# Nanobody edits against a SpoVT-AbrB domain-containing protein

The target is a SpoVT-AbrB domain-containing protein from Bacillaceae.

Target sequence: MWEKYKCKDFSKTGNVTLPNQWRKQFGLVPGRQAEICYDEEAIVIKKPEQNSTNNKRYISEKGAIHIPKEIRDISGIQPHQEFCLFVDEQDKCFILKVV

Starting nanobody, numbered sequentially along the chain: QVQLVESGGGLVQPGGSLRLSCAASGSIGPLKLMGWYRQAPGEQRESVASMNSKGLTYYADSVKGRFTISRDNAKNTVALQMNSLKPEDTAVYYCHAISLERRREIHYWGQGTQVTVSS

In silico complex, binder last:
Amino acid sequence: MWEKYKCKDFSKTGNVTLPNQWRKQFGLVPGRQAEICYDEEAIVIKKPEQNSTNNKRYISEKGAIHIPKEIRDISGIQPHQEFCLFVDEQDKCFILKVV
Amino acid sequence: QVQLVESGGGLVQPGGSLRLSCAASGSIGPLKLMGWYRQAPGEQRESVASMNSKGLTYYADSVKGRFTISRDNAKNTVALQMNSLKPEDTAVYYCHAISLERRREIHYWGQGTQVTVSS
């Protein structure tokens, strides 16, 4: 079950800041890579699985991650559009949904 | 085996119009995204327009208002109506599609069709 963390406008650069509270628990700290995929009408951000060929992006020093263009296009998320970030503590991932 | 086949490229004068078409053939799952990229000599391939399976569109700023993408999900076809063409639109245009299998993006590319805008 996803717990809503925060809703905000999507940036023009395609970057999203991950909530600090869960980064270490999820293995999603600055300097590490995250895996970004699309599933069940949502963008999923999690620790990379071994041998995955999915999109991977480095997490910046500010805890931000770039959402790949193809994932943005599949989801339909646009700059300045509102989205909500959810936390799934069981699956140790962040979820982005367009409102 | 999946193939994307483009058609409709050619030579046209500035201010003219062209319509590109692309059909996906073969045994493929539902396409989550279909669209068009272009590449001019010496430049990187860039996204021009796309449409997801729910009809939401993307257009590059350079083509907004001039290009219109359309899609037939049942036939797995996509078209690009290009109006008010400029010399800077000259490029090879590639049909592009994405399917998802178990969260894995599978990308498909066409062979490309040349569009030349010249007086």
């Amino acid at each position: 079950m996803w717990e809503k963390y925060k809703c905000k406008d999507f940036s023009k650069t395609g970057n999203v800041t991950l909530p600090n509270q869960w980064r270490k628990q999820f293995g999603l700290v600055p300097g590490r890579q995250a895996e970004i995929c699309y599933d069940e009408e949502a963008i999923v951000i999690k620790k990379p699985e071994q041998n995955s060929t999915n999109n991977k992006r480095y997490i910046s020093e500010k805890g931000a991650i770039h959402i790949p263009k193809e994932i943005r296009d599949i989801s339909g998320i646009q700059p300045h559009q509102e989205f909500c970030l959810f936390v799934d503590e069981q699956d140790k991932c962040f979820i982005l949904k367009v409102v | 085996q999946v193939q994307l086949v483009e058609s409709g490229g050619g030579l046209v004068q500035p201010g003219g119009s062209l319509r590109l078409s692309c059909a996906a053939s073969g045994s493929i799952g539902p396409l989550k995204l279909m669209g068009w990229y272009r590449q001019a000599p010496g430049e990187q391939r860039e996204s021009v327009a796309s449409m997801n399976s729910k009809g939401l569109t993307y257009y590059a700023d350079s083509v907004k208002g001039r290009f219109t993408i359309s899609r037939d999900n049942a036939k797995n076809t996509v078209a690009l109506q290009m109006n008010s063409l400029k010399p800077e639109d000259t490029a090879v245009y590639y049909c592009h599609a994405i399917s998802l299998e178990r969260r894995r993006e599978i990308h498909y590319w066409g062979q490309g069709t040349q569009v030349t805008v010249s007086s």

All structures and outcomes here are computed predictions, not laboratory measurements.

## Trial 1

The binder's CDR3 receives phenylalanine in place of Leu100, which touches target Tyr38, and glutamine in place of Glu105, which hydrogen-bonds to target Asn55 near Glu70. Predicted affinity increases greatly, and this becomes the working design.

Phe100 reaches target Cys37, Tyr38 and Ile74, while Gln105 hydrogen-bonds to Asn55, Glu70 and, through its backbone, Asn54. Broader hydrophobic contact and relief of charge repulsion may both contribute.

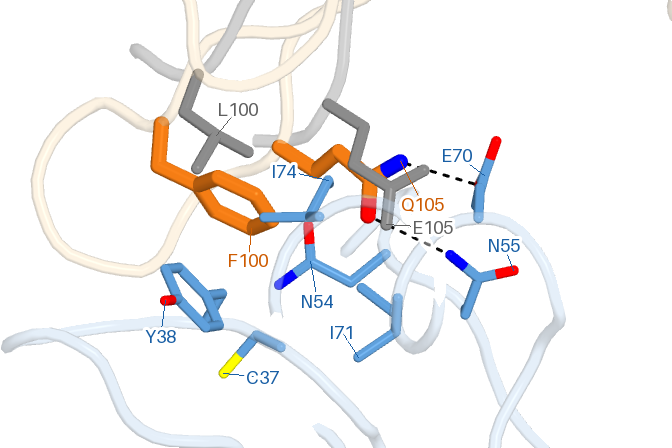
Phe100 and Gln105 near target Cys37, Tyr38, Asn55 and Glu70, with old side chains gray, new ones orange and target residues blue. Each close-up shows one of several predicted models, with close polar atoms joined by dashes; the text goes by what most predictions agree on, which may be fewer bonds.

## Trial 2

The edit is glutamine in place of CDR2's Leu56, which rests against target Gly76. The variant is predicted to bind better than the working design and replaces it.

Gln56 only grazes target Ser75 and Gly76. Binder Lys54 and Tyr58 gain hydrogen bonds to the backbone of target Ser75 and Asp73, respectively, although other CDR2 contacts disappear. A polar residue may suit this peripheral position.

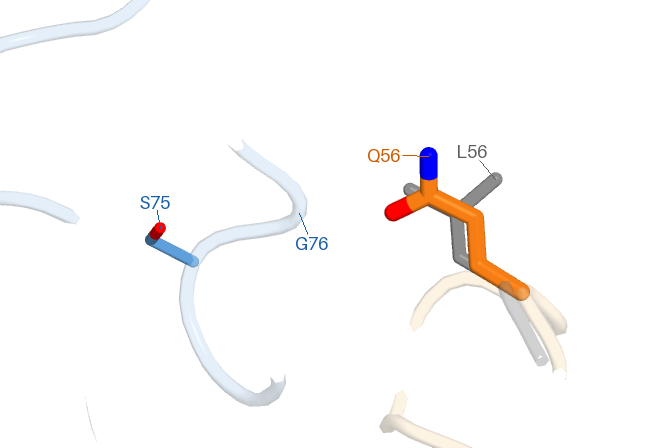
Glutamine in place of Leu56, beside target Ser75 and Gly76.

## Trial 3

The binder takes phenylalanine in place of Tyr58, which contacts target Asp73, and lysine in place of CDR3's His107, which skims target Glu70. Together they keep predicted binding steady, and neither is retained.

Phe58 still touches Asp73 but lacks the hydrogen-bonding hydroxyl, while Lys107 forms a salt bridge with Glu70. The effects may cancel, or both may be small.

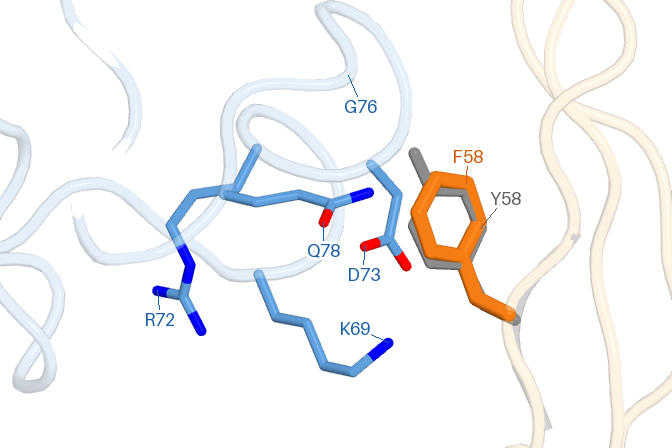
Phenylalanine in place of Tyr58, near target Lys69 and Asp73.

## Trial 4

CDR1 receives glutamine in place of Lys32, which lies against target Tyr38 and Ile74 and forms a salt bridge with Glu41. This binder performs like the working design in the prediction and is set aside.

Gln32 keeps both packing contacts without the salt bridge, suggesting that the charge is dispensable.

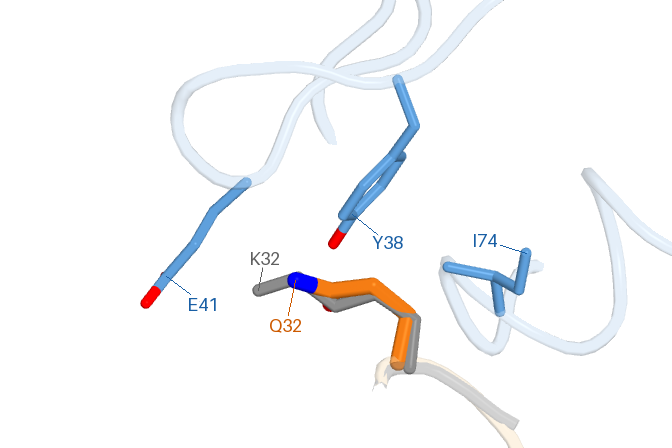
Glutamine in place of Lys32, near target Tyr38, Glu41 and Ile74.

## Trial 5

The edits are leucine in place of Lys32 and isoleucine in place of Phe100. Both old residues touch target Tyr38 and Ile74, with Phe100 also reaching Cys37. Predicted affinity decreases sharply, so the working design stands.

Leu32 keeps its packing but cannot pair with Glu41, and Ile100 retains only Tyr38. Losing the broad aromatic ring is a plausible cause, though leucine may also fit poorly.

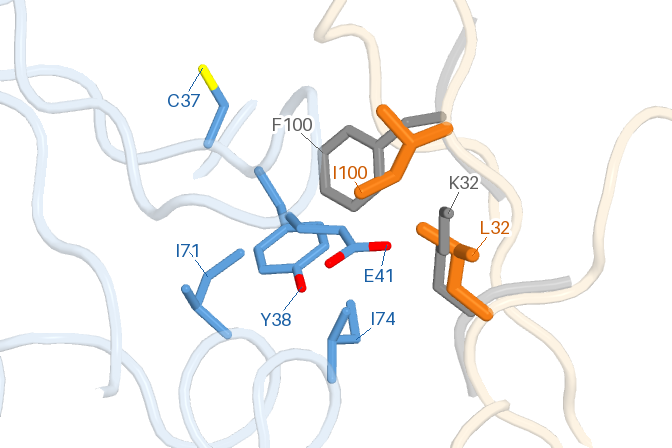
Leu32 and Ile100 near target Cys37, Tyr38, Glu41 and Ile74.

## Trial 6

CDR3 takes glutamine in place of Arg104, which has only glancing contact with target Asn54. The variant is predicted to bind about as well as the working design and is not kept.

Gln104 hydrogen-bonds to target Ser52 and Thr53. Such bonds on a loop may merely replace bonds to water.

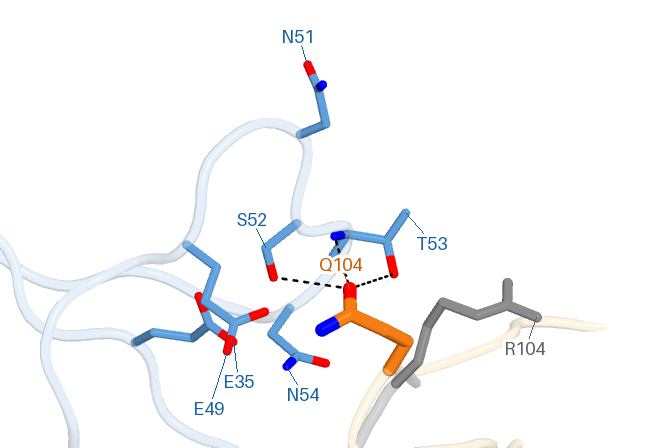
Glutamine in place of Arg104, near target Ser52, Thr53 and Asn54.

## Trial 7

The edit is methionine in place of CDR1's Leu33, which sits against Asp73 and Ile74 in a target helix. It lowers predicted binding substantially and is dropped.

The model cannot place this binder reliably, so contacts offer no explanation for why methionine fares poorly in this background.

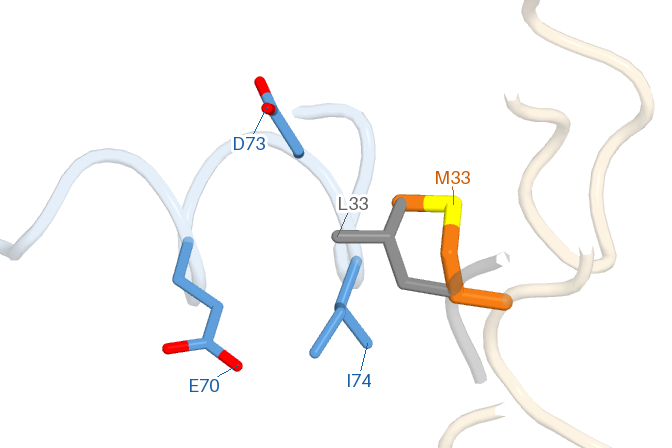
Methionine in place of Leu33, near target Glu70, Asp73 and Ile74.

## Trial 8

The binder receives valine in place of Lys32, the residue contacting target Tyr38, Glu41 and Ile74. Its predicted performance matches the working design, which stays unchanged.

Val32 preserves the Tyr38 and Ile74 contacts. As with glutamine, packing appears sufficient without the salt bridge.

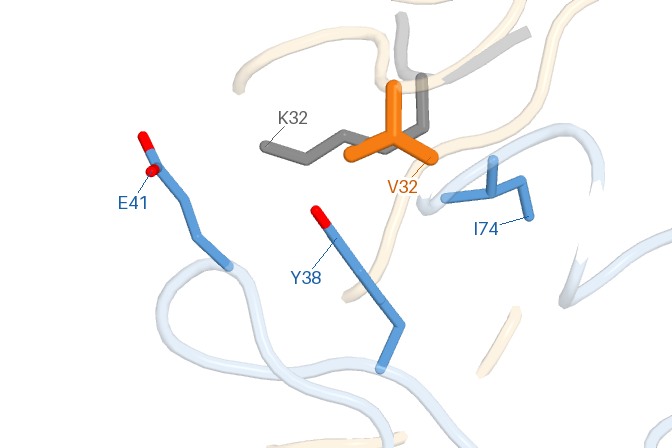
Valine in place of Lys32, near target Tyr38, Glu41 and Ile74.

## Trial 9

The edits are threonine in place of Leu33, which contacts target Asp73 and Ile74, and glycine in place of Gln56, which brushes target Ser75 and Gly76. Computed affinity decreases steeply, and both are discarded.

No dependable pose emerges. Threonine may cover Ile74 poorly and glycine may loosen CDR2, but their effects cannot be separated.

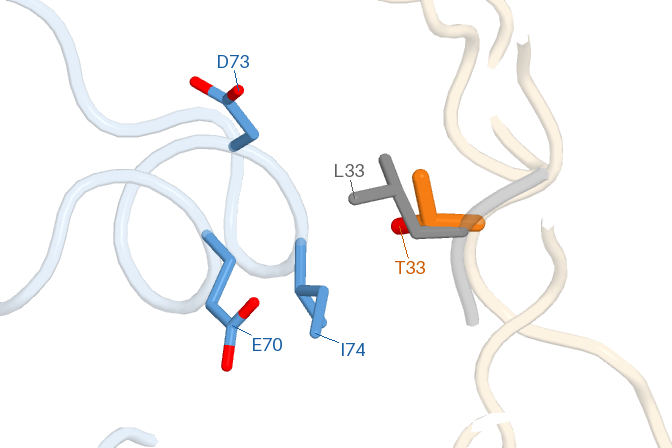
Threonine in place of Leu33, laid onto the earlier pose near target Asp73 and Ile74.

## Trial 10

The binder takes threonine in place of Tyr58, leucine in place of Arg103 and histidine in place of Gln105. Tyr58 contacts target Asp73, and Gln105 bonds to target Asn54, Asn55 and Glu70. Arg103, in CDR3, lies across target Cys37, Asp39 and Val44, forming a salt bridge with Asp39.

The variant is predicted to bind far worse than the working design and is dropped. Its placement is uncertain, and disturbing several polar contacts at once may be responsible.

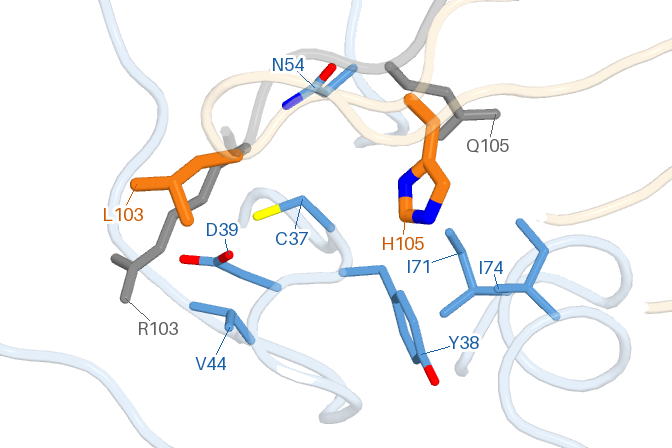
Leu103 and His105, laid onto the earlier pose near target Cys37, Asp39, Val44 and Asn54.

## Trial 11

The edits are valine in place of Lys32, tyrosine in place of CDR3's Ile98 and tyrosine in place of His107. Lys32 contacts target Tyr38, Glu41 and Ile74, Ile98 meets Glu70 and Ile74, and His107 grazes Glu70. The combination lowers predicted binding greatly and is not retained.

The complex has no reliable pose. Since Val32 alone is tolerated, one or both tyrosines may crowd the target helix.

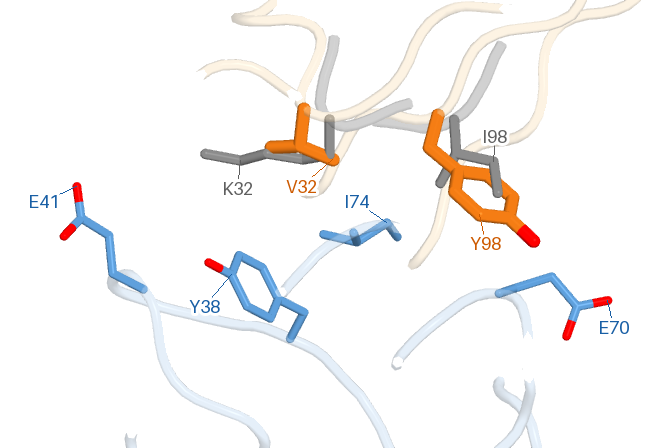
Val32 and Tyr98 near target Tyr38, Glu41, Glu70 and Ile74.

## Trial 12

The binder receives arginine in place of Lys32, glutamine in place of Arg102 and glycine in place of Arg104. Lys32 pairs with target Glu41, while in CDR3 Arg102 skims target Tyr38 and Asp39, and Arg104 skims Asn54. In the prediction, this binder falls far below the working design and is discarded.

Without a trustworthy pose, the cause is unresolved. Bulk at position 32 and a floppier CDR3 are both possibilities.

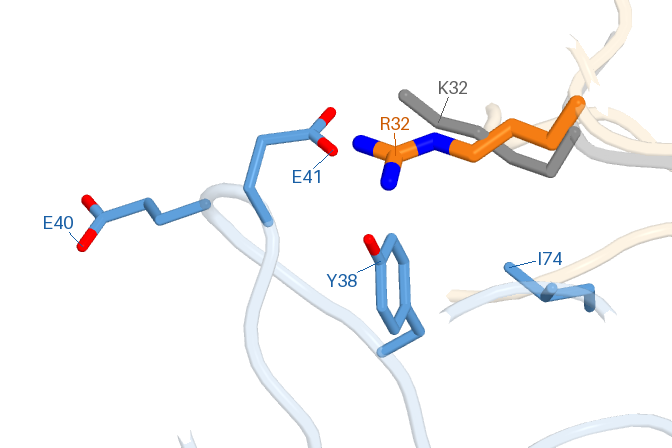
Arginine in place of Lys32, laid onto the earlier pose near target Tyr38, Glu41 and Ile74.

## Trial 13

The edits are valine in place of Lys32, methionine in place of Leu33 and glutamine in place of Arg104. The old CDR1 pair contacts target Tyr38, Glu41, Asp73 and Ile74, while Arg104 brushes Asn54. Predicted affinity increases, and all three enter the working design.

Val32 touches target Tyr38 and Ile74, Met33 touches Asp73 and Ile74, and Gln104 hydrogen-bonds to Ser52. None helps alone, and methionine alone is strongly unfavorable. A smaller neighbor might accommodate methionine, but the contacts do not establish this.

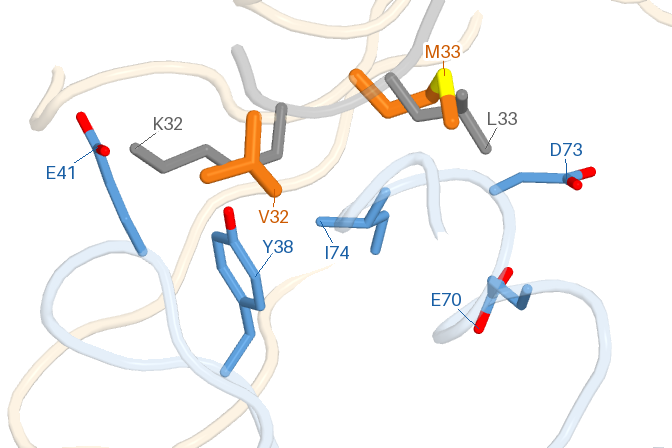
Val32 and Met33 near target Tyr38, Asp73 and Ile74.

## Trial 14

The binder takes leucine in place of Met33, isoleucine in place of Phe100 and lysine in place of His107. Met33 contacts target Asp73 and Ile74, Phe100 covers Cys37 and Tyr38, and His107 grazes Glu70. The variant is predicted to bind worse than the working design and is set aside.

Leu33 keeps the same partners and Lys107 pairs with Glu70, but Ile100 loses Cys37 and binder Val32 loses Tyr38. As in trial 5, removing the ring is a suspected but unisolated cause.

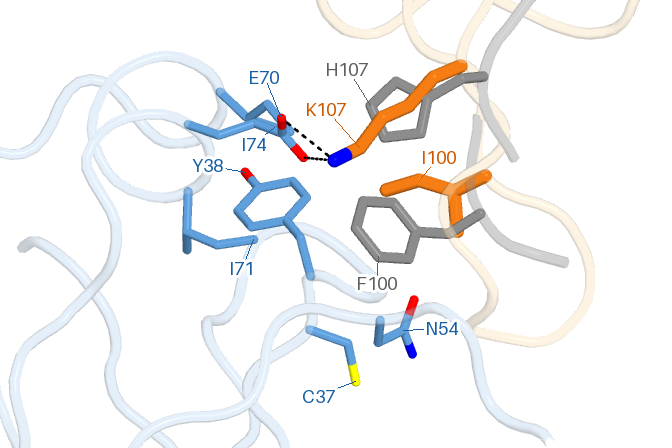
Ile100 and Lys107 near target Cys37, Tyr38 and Glu70.

## Trial 15

The edits are histidine in place of Tyr58, valine in place of Ile98 and tyrosine in place of Arg103. Tyr58 contacts target Asp73, Ile98 meets Glu70 and Ile74, and Arg103 now forms salt bridges with Asp39 and Asp91. The set lowers predicted binding sharply and is not kept.

His58 still bonds to Asp73, but the shorter Val98 hardly reaches its partners. Tyr103 keeps the packing while forfeiting both salt bridges. Either loss could matter.

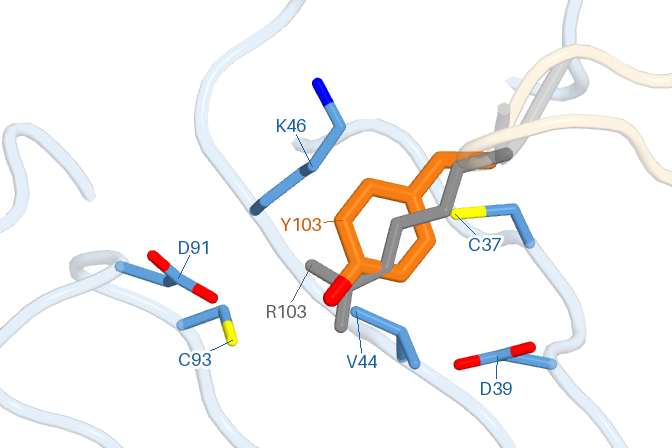
Tyrosine in place of Arg103, near target Cys37, Asp39, Val44 and Asp91.

## Trial 16

The binder receives isoleucine in place of Val32, which touches target Tyr38 and Ile74. It is predicted to underperform the working design by a wide margin and is dropped.

Ile32 loses Tyr38, binder Ile98 loses Ile74, and binder Arg103 loses its packing against Cys37 and Asp39. Because the longer lysine and glutamine are tolerated in an earlier background, branched bulk seems a likelier problem than length.

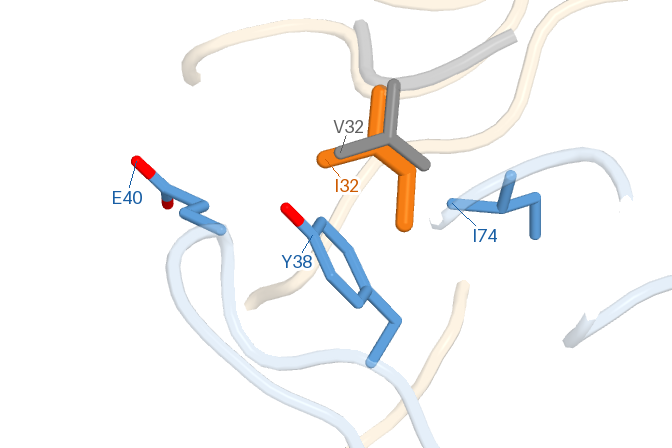
Isoleucine in place of Val32, near target Tyr38, Glu40 and Ile74.

## Final design and target preferences

The best design comes from trial 13. It carries Val32, Met33, Gln56, Phe100, Gln104 and Gln105, has a confidently modelled interface, and is predicted to bind far better than the starting nanobody.

Final sequence: QVQLVESGGGLVQPGGSLRLSCAASGSIGPLVMMGWYRQAPGEQRESVASMNSKGQTYYADSVKGRFTISRDNAKNTVALQMNSLKPEDTAVYYCHAISFERRQQIHYWGQGTQVTVSS

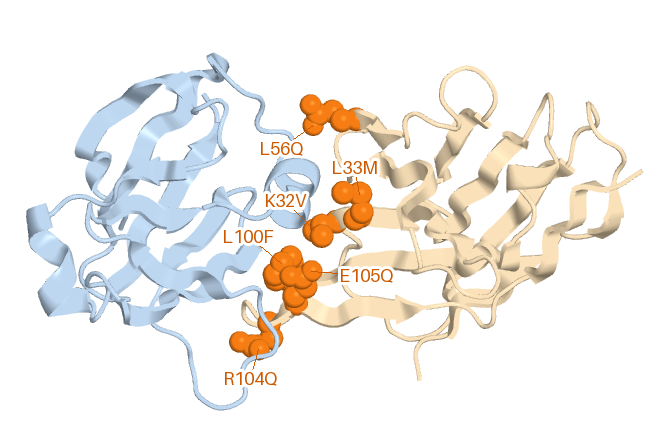
The final complex, with the target pale blue, the binder pale orange and side chains that differ from the start as orange spheres.

The predictions favor hydrophobic coverage of target Cys37, Tyr38 and Ile74, supplied by binder Val32, Met33, Ile98 and an aromatic Phe100. Met33 is favored only alongside Val32 and Gln104.

Around this patch, the favored design places a positive Arg103 by target Asp39 and Asp91, and a neutral hydrogen-bonding Gln105 by Asn55 and Glu70. Its CDR2 has a polar Gln56, while Asn52, Lys54 and Tyr58 bond to the target helix backbone. A salt bridge to target Glu41 appears optional.

The predictions argue against isoleucine at binder position 32. More tentatively, since these residues change only in combinations, they disfavor a negative charge at 105, resizing Ile98, and removing the ring at 100 or the charge at 103.